# Nanobody substitutions against a Nocardiopsis SRPBCC family protein

The target is an SRPBCC family protein from Nocardiopsis: MIHNVHERVVAGTADEVWALLARLGSDDDPVWPKAGGITFRIPEGLRPGAPVLHGPMRYTVDEVEPGRRLSFHPPASRRSPLHRATHGFDLTPAGDGTRVRHTFTARGLRLHLMWALFLGRKHDTTLEALLDAVERGVATV

The starting binder is a nanobody, numbered sequentially along its chain: EVQLVESGGGLVQAGGSLRLSCVASGISVGLLGIAWYRQPPGNERDWVATIFLGITFYADSVKGRFTVSRDNAKNTLYLQMNSLEPEDTATYYCWDYDRDIWGQGTLVTVSS

Folding the sequences together gives this model.
């Protein structure tokens, strides 16, 4: 089983961090990396059940708890290499700031090999860039 | 700029073979992480195969029948499709994993 965690303590409140994360996948998304990578769009807006367009992948928003949690269902298609993969963000207090934690959990031997070879590196780079953008975004507010 | 162009689709009888091409421009195919996807009529795009650093992965439905290869001199990736079945009918796309770039697709129709 893959269990991947990226986290950062940022200087903003949970509400300030949420103001950034709530725009994930929107036209004015302040946090998803803009450099040439895999696109991430939520065209219907951030709500439970909303479709997520992530490169070739199609899945849905699961939980939306303002200031606390944003999670996603795995792709419904069993043909997807990620059909047993879940991920989400959790916000918790950390001193005067907020801990932003992203967790990715997945199963499958083929996915483990692809993760070890290339998917994991791309994922790690993307999530660290996202956390950098959140940290910068709360600093400029 | 990087472009991908698929070709080689057509009509074929069940049990037959086709070879699809994905011609890259703006980058060497030897440096690409490429996946083949297909979109059956009225359905979402399904993963078919991935090649990265010469290592290949296949969907269970095509394993043993489809093979990915490359020709660096022609800057082309191939999808060799053998023992075709009507369920293989789809528009086939190549996709650059790193840049999120798609080709325009090539239609494969497998008749019974």
């Amino acid at each position: 089983m893959i269990h991947n965690v990226h986290e950062r303590v940022v200087a903003g409140t949970a509400d300030e961090v949420w103001a950034l994360l709530a725009r994930l996948g929107s036209d004015d998304d302040p946090v998803w990396p803009k450099a040439g990578g895999i696109t991430f769009r939520i065209p219907e807006g951030l709500r439970p059940g909303a479709p997520v367009l992530h490169g070739p992948m199609r899945y849905t928003v699961d939980e939306v708890e303002p200031g606390r949690r944003l999670s996603f269902h795995p792709p419904a298609s069993r043909r997807s290499p990620l059909h047993r993969a879940t991920h989400g963000f959790d916000l918790t207090p950390a001193g005067d700031g907020t801990r932003v934690r992203h967790t990715f959990t997945a199963r499958g031997l083929r996915l483990h090999l692809m993760w070890a070879l290339f998917l994991g590196r791309k994922h790690d780079t993307t999530l660290e860039a996202l956390l950098d953008a959140v940290e910068r975004g709360v600093a400029t507010v | 700029e990087v472009q991908l162009v698929e070709s080689g689709g057509g009509l074929v009888q069940a049990g037959g073979s086709l070879r699809l091409s994905c011609v890259a421009s703006g980058i060497s195919v030897g440096l690409l992480g490429i996946a083949w996807y297909r979109q059956p009529p009225g359905n979402e795009r399904d993963w078919v195969a991935t090649i990265f650093l010469g290592i290949t992965f296949y969907a269970d439905s095509v394993k043993g029948r489809f093979t990915v290869s490359r020709d660096n001199a022609k800057n082309t990736l191939y999808l060799q499709m053998n023992s075709l079945e009507p369920e293989d009918t789809a528009t086939y796309y190549c996709w650059d994993y790193d840049r999120d770039i798609w080709g325009q697709g090539t239609l494969v129709t497998v008749s019974s």

Every structure and binding effect described here is computed rather than measured.

## CDR2 and the target's helical face

Trial 1 is F57Y, and my read of the prediction is a loss in affinity. The binder's Phe57, in CDR2, lies against the target's helical residues Arg110, Leu113, Met114 and Leu117. Tyrosine adds only a hydroxyl, yet the variant cannot be placed on the target with confidence. A polar tip may be costly on this largely hydrophobic patch. Phe57 stays.

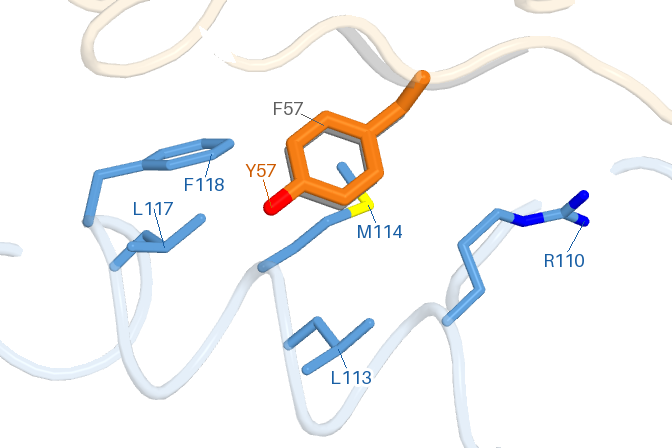
F57Y laid onto the earlier design's pose, with the old side chain gray, the new one orange and the target's Arg110, Leu113, Met114, Leu117 and Phe118 blue. Dashes in these pictures mark polar contacts in a single prediction; the text goes by what most predictions agree on, which may be fewer bonds.

In trial 2, carrying L53K, the binder is predicted to bind better than the working design. Neither leucine nor lysine at this CDR2 position touches the target consistently, so the contacts do not explain the gain. Lys53 joins the working design.

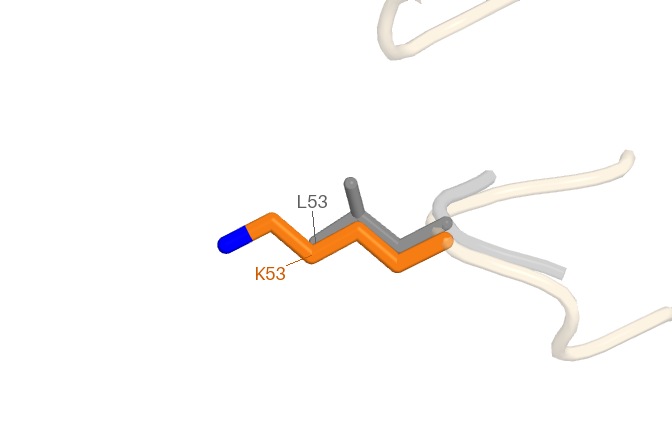
L53K, with no target residue near enough to be drawn.

## CDR3 and its neighbors

Introduce F57Y and Y97E together, as trial 3 does, and what you get is a large predicted decline in binding. Phe57 again gives way to tyrosine, while the binder's Tyr97, in CDR3, trades a ring resting on the target's Phe118, Leu119 and Lys122 for a short acid. No reliable pose emerges. The drop exceeds that for F57Y alone, suggesting that Glu97 adds a cost, although the background now includes Lys53. Neither substitution is kept.

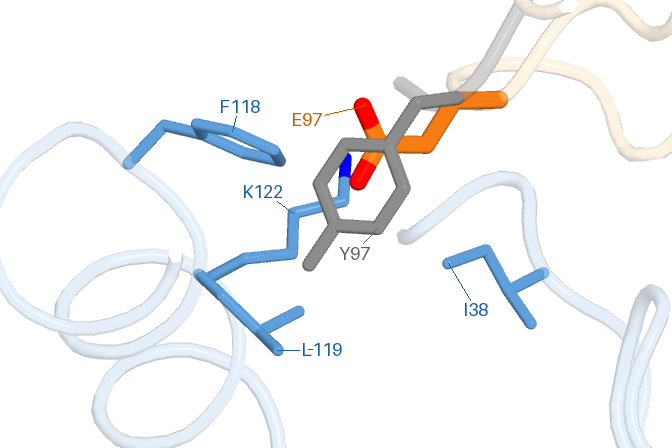
Y97E beside the target's Ile38, Phe118, Leu119 and Lys122.

For D100R, in trial 4, the prediction reads as a large loss in affinity. The binder's Asp100, in CDR3, sits against the target's loop residues Ile38 and Thr39 and hydrogen-bonds to both the backbone and side chain of Thr39. Arginine is longer, oppositely charged and a hydrogen-bond donor, so it probably cannot stand in for the carboxylate. The variant's placement is uncertain, and Asp100 stays.

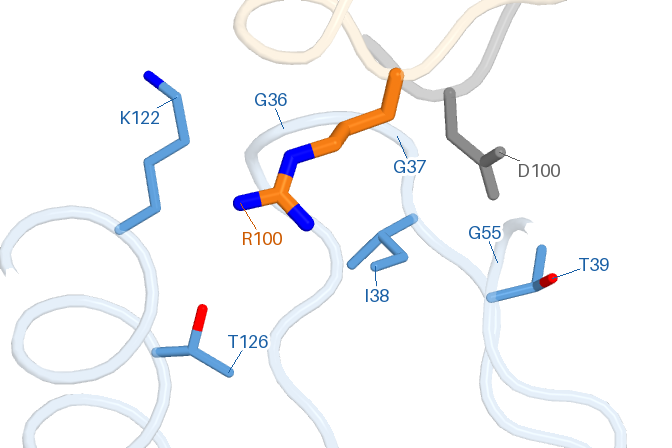
D100R with nearby target residues, including Gly37, Ile38, Thr39 and Lys122.

With Y97F, in trial 5, the binder is essentially unchanged in predicted binding. Tyr97 touches the target's Phe118, Leu119 and Lys122, whereas phenylalanine keeps only Phe118. The hydroxyl therefore seems to contribute little, and a shorter set of contacts need not mean a weaker design. With nothing gained, the working design keeps Tyr97.

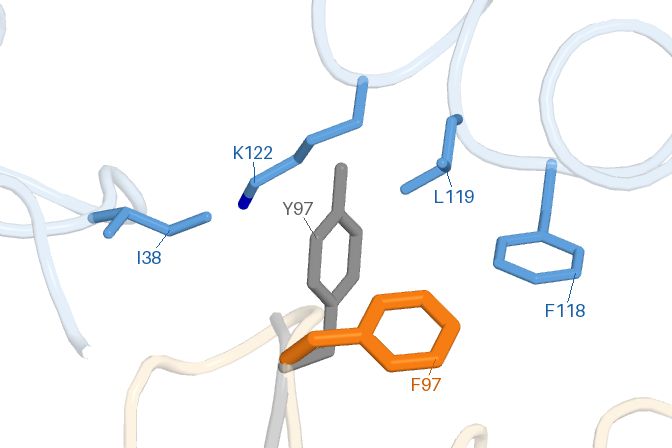
Y97F among the target's Ile38, Phe118, Leu119 and Lys122.

## The surface around the target's Phe118

Trial 6 introduces G33P, and the result is a large predicted improvement in binding. The binder's Gly33, in CDR1, has no side chain and no lasting contact with the target. Proline reaches the target's Phe118, offering its aromatic ring a compact nonpolar partner. Proline also restricts the backbone, which might steady CDR1, but the new packing is the visible change. Pro33 is carried forward.

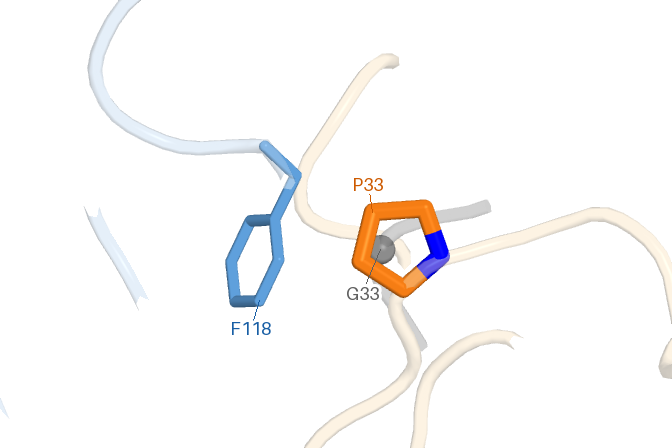
G33P next to the target's Phe118.

Trial 7 returns to F57Y, now alongside Pro33, and I read the prediction as a large loss in affinity. This time there is a pose to inspect. The binder's Tyr57 still meets the target's Arg110, Met114 and Leu117, but loses the contact that phenylalanine makes with Leu113. Perhaps making room for the hydroxyl shifts the ring out of its snug position. Phe57 is retained.

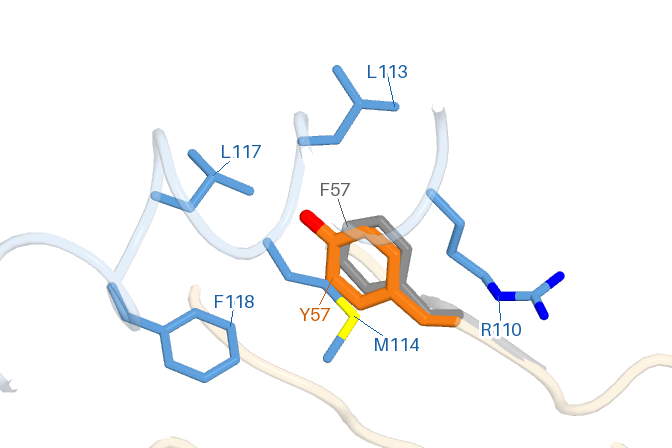
F57Y against the target's Arg110, Leu113, Met114, Leu117 and Phe118.

Carrying P33R and T50L in trial 8, the binder is greatly impaired in predicted binding. Position 33 and position 50, in CDR2, both touch the target's Phe118 before and after, but Arg33 brings a positive charge close to the target's Arg121. The surroundings shift too: the binder's Phe52 leaves the target's Leu117, Phe57 gains Phe118, and Tyr97 loses Phe118 while forming a hydrogen bond to the backbone of Leu119.

Charge repulsion and crowding by larger side chains are both plausible, and this pairing cannot separate the two substitutions. Both are dropped.

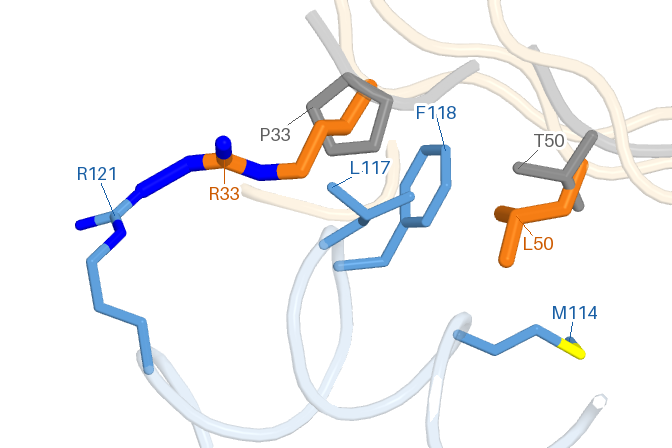
T50L and P33R near the target's Met114, Leu117, Phe118 and Arg121.

## The target's Ile38 loop and helical face

Make Y97W and D100K together, in trial 9, and predicted binding falls sharply. The binder's Trp97 keeps tyrosine's contacts with the target's Ile38, Phe118, Leu119 and Lys122, and extends to Pro56 and Met57. Lys100 gives up aspartate's hydrogen bonds to the target's Thr39, instead lying along Gly36, Gly37 and Ile38 and bonding to the Gly36 backbone.

Elsewhere, the binder's Asp98 swaps its backbone hydrogen bond to the target's Lys122 for a salt bridge, and its Thr50 reaches the target's Met114. The binder's Arg38 also approaches the like-charged Arg79 of the target. Losing the Thr39 bonds would fit the D100R result, but tryptophan may share the blame. Despite the added contacts, neither substitution is kept.

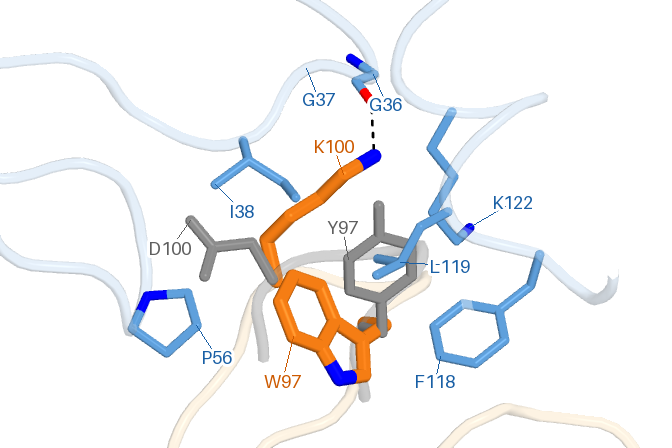
Y97W and D100K with target residues including Gly36, Gly37, Ile38, Pro56, Phe118 and Lys122.

My read on F57N, in trial 10, is a large predicted loss in affinity. Small, polar asparagine replaces the ring that spans the target's Arg110, Leu113, Met114 and Leu117, and the model finds no convincing way to seat the binder. Together with the tyrosine results, this suggests that the patch favors a sizable, wholly nonpolar side chain. Phe57 stays.

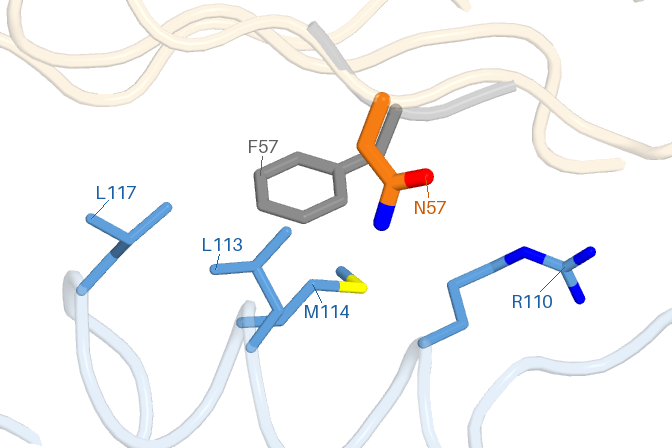
F57N beside the target's Arg110, Leu113, Met114 and Leu117.

## Where the three CDRs meet the target

With L32T and P33V in trial 11, the binder is predicted to bind better than the working design. Position 32, in CDR1, has no persistent target contact as either leucine or threonine, and Val33 rests on the target's Phe118 just as proline does. The contacts do not account for the gain, and neither substitution can take the credit alone. Still, proline's rigid ring is evidently not required in this background. Thr32 and Val33 both enter the working design.

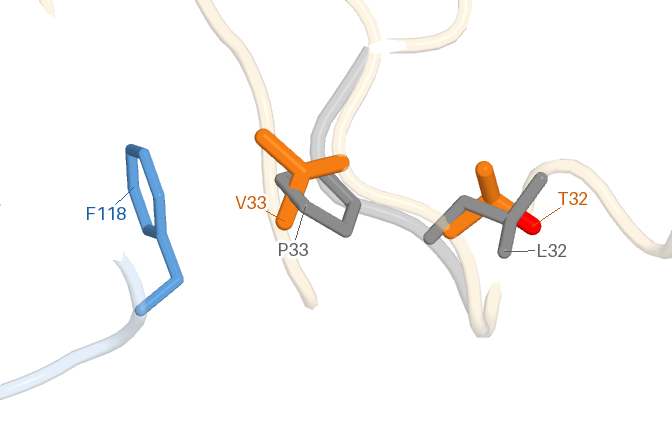
P33V and L32T with the target's Phe118.

Trial 12 introduces F52L and Y97E, and a steep predicted decline in binding follows. The binder's Phe52, in CDR2, covers the target's Leu117 and Phe118, whereas leucine reaches only Phe118. Glu97 merely grazes the target's Ile38, Phe118, Leu119 and Lys122, against which tyrosine packs. An acid near Lys122 might look attractive, but no salt bridge appears. Removing both rings probably leaves this hydrophobic surface poorly covered, and both substitutions are discarded.

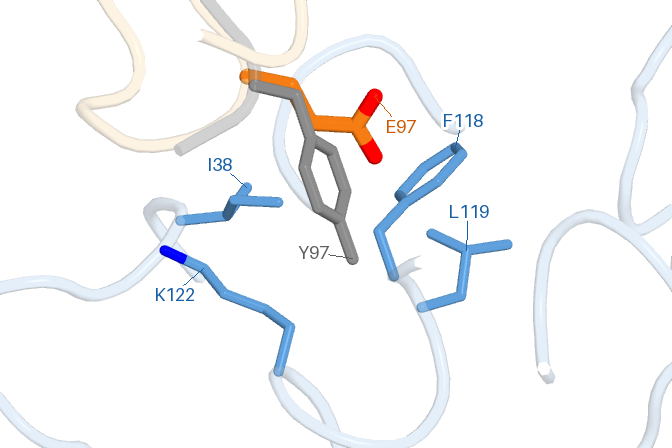
Y97E near the target's Ile38, Phe118, Leu119 and Lys122.

For V33I with F57W, in trial 13, the prediction points to a large loss in affinity. The binder's Ile33 keeps valine's contact with the target's Phe118, and Trp57 adds Phe118 to all of phenylalanine's contacts. However, the binder's Thr50 comes away from Phe118 and its Ile55 from the target's Leu117. The extra bulk may push these neighbors aside, and a new salt bridge from the binder's Asp98 to the target's Lys122 does not appear to compensate. The pair is not adopted.

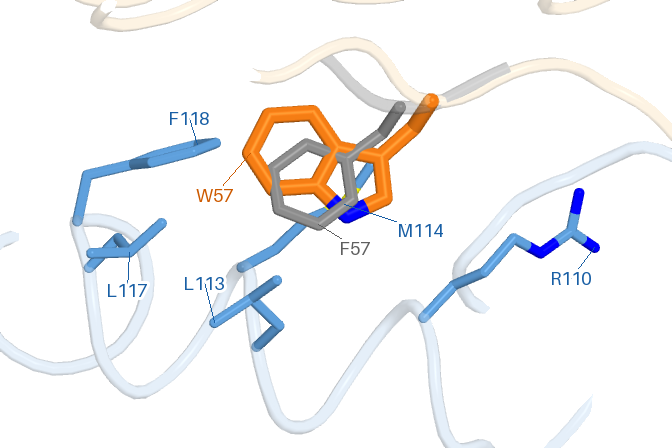
F57W against the target's Arg110, Leu113, Met114, Leu117 and Phe118.

Carrying Y97F in trial 14, the binder shows no real change in predicted binding. Here phenylalanine preserves all of tyrosine's contacts, with the target's Ile38, Phe118, Leu119 and Lys122. A neutral result in two backgrounds strengthens the inference that the ring matters more than its hydroxyl. Tyr97 remains.

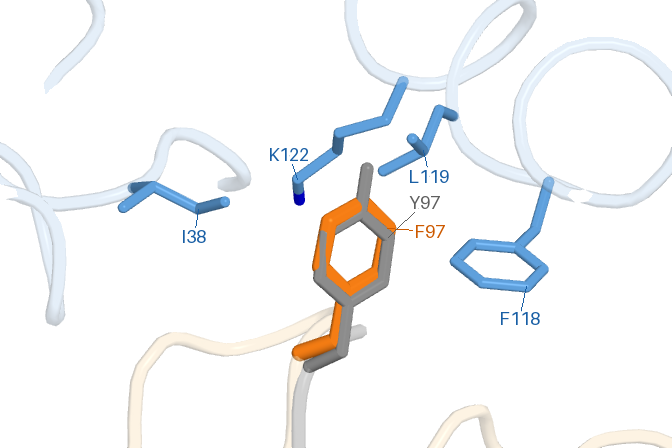
Y97F with the target's Ile38, Phe118, Leu119 and Lys122.

Introduce V33W and F52Y, in trial 15, and what you get is a large predicted drop in binding. The binder's Trp33 reaches the target's Leu119 as well as Phe118, while Tyr52 keeps Phe118 but loses Leu117. The binder's Thr50 and Tyr97 both lose Phe118, and its Glu44 leaves the target's Arg58. The salt bridge from the binder's Asp98 to the target's Lys122 reappears. Overfilling the space around Phe118 is a reasonable explanation, though the new hydroxyl could also contribute. Neither substitution is kept.

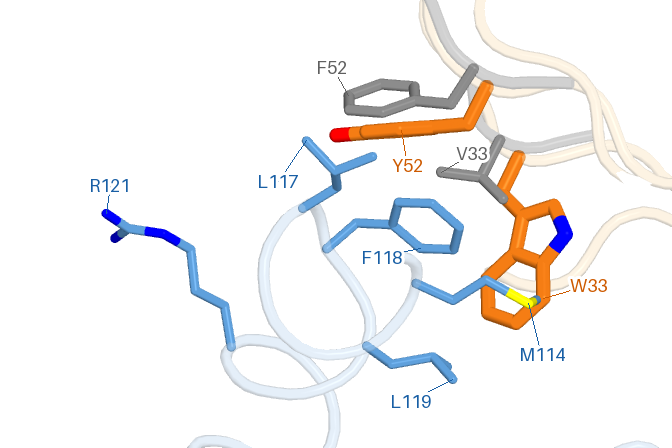
V33W and F52Y near the target's Met114, Leu117, Phe118, Leu119 and Arg121.

Trial 16 pairs T50E with F57W, and my read is a large predicted loss in affinity. The binder's Thr50 touches the target's Phe118, and Phe57 covers the adjoining patch of Arg110, Leu113, Met114 and Leu117. With both replaced, no trustworthy pose is found. Burying a charge beside Phe118 and enlarging a well-fitted ring could each be responsible. The working design is unchanged.

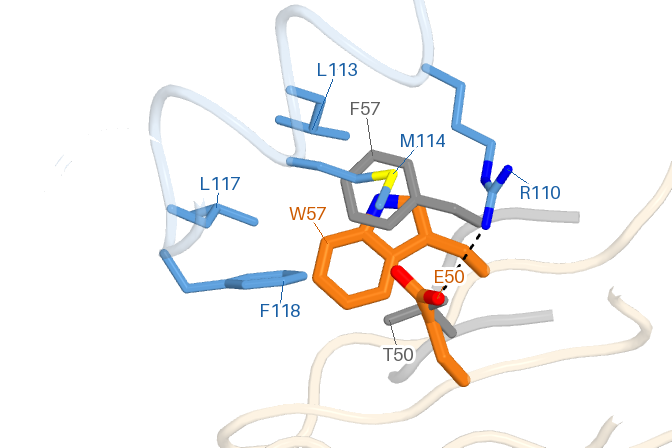
F57W and T50E beside the target's Arg110, Leu113, Met114, Leu117 and Phe118.

## The whole interface

The best design overall comes from trial 11 and differs from the start by L32T, G33V and L53K. It is predicted to bind far better than the starting nanobody, and its interface is modelled with confidence.

Its sequence is: EVQLVESGGGLVQAGGSLRLSCVASGISVGLTVIAWYRQPPGNERDWVATIFKGITFYADSVKGRFTVSRDNAKNTLYLQMNSLEPEDTATYYCWDYDRDIWGQGTLVTVSS

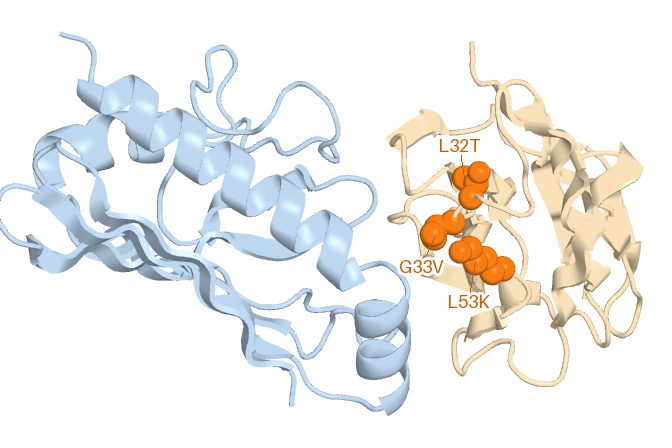
The whole final complex, with the target pale blue, the binder pale orange and the side chains that differ from the start as orange spheres.

The predictions favor close, nonpolar packing around the target's Phe118 and the neighboring helical patch. In the binder, that means phenylalanine at 57, tyrosine or phenylalanine at 97, and a compact proline or valine at 33. Thr50 and Phe52 complete this cluster and seem worth keeping, although they were changed only in pairs. At the edge, aspartate is favored at 100, where it hydrogen-bonds to the target's Thr39. Lys53, and Thr32 alongside Val33, are favored for reasons the contacts do not reveal.

Other binder contacts are present but untested. Tyr37, Trp95 and Trp102 gather on the target's Pro56, Trp47 rests on its Pro81 and Arg110, and Ile55 meets its Leu117. The binder's Glu44 and Asp60 form salt bridges with the target's Arg58 and Arg110, respectively, and the binder's Tyr58 and Asp98 make backbone hydrogen bonds to Arg110 and Lys122.

The predictions argue most directly against polar groups at binder position 57 and arginine at 100. With less certainty, since the evidence comes from paired substitutions, they disfavor lysine at 100, charges at 33, 50 and 97, and extra bulk around the target's Phe118. They favor side chains that fit this surface while leaving their neighbors' contacts intact.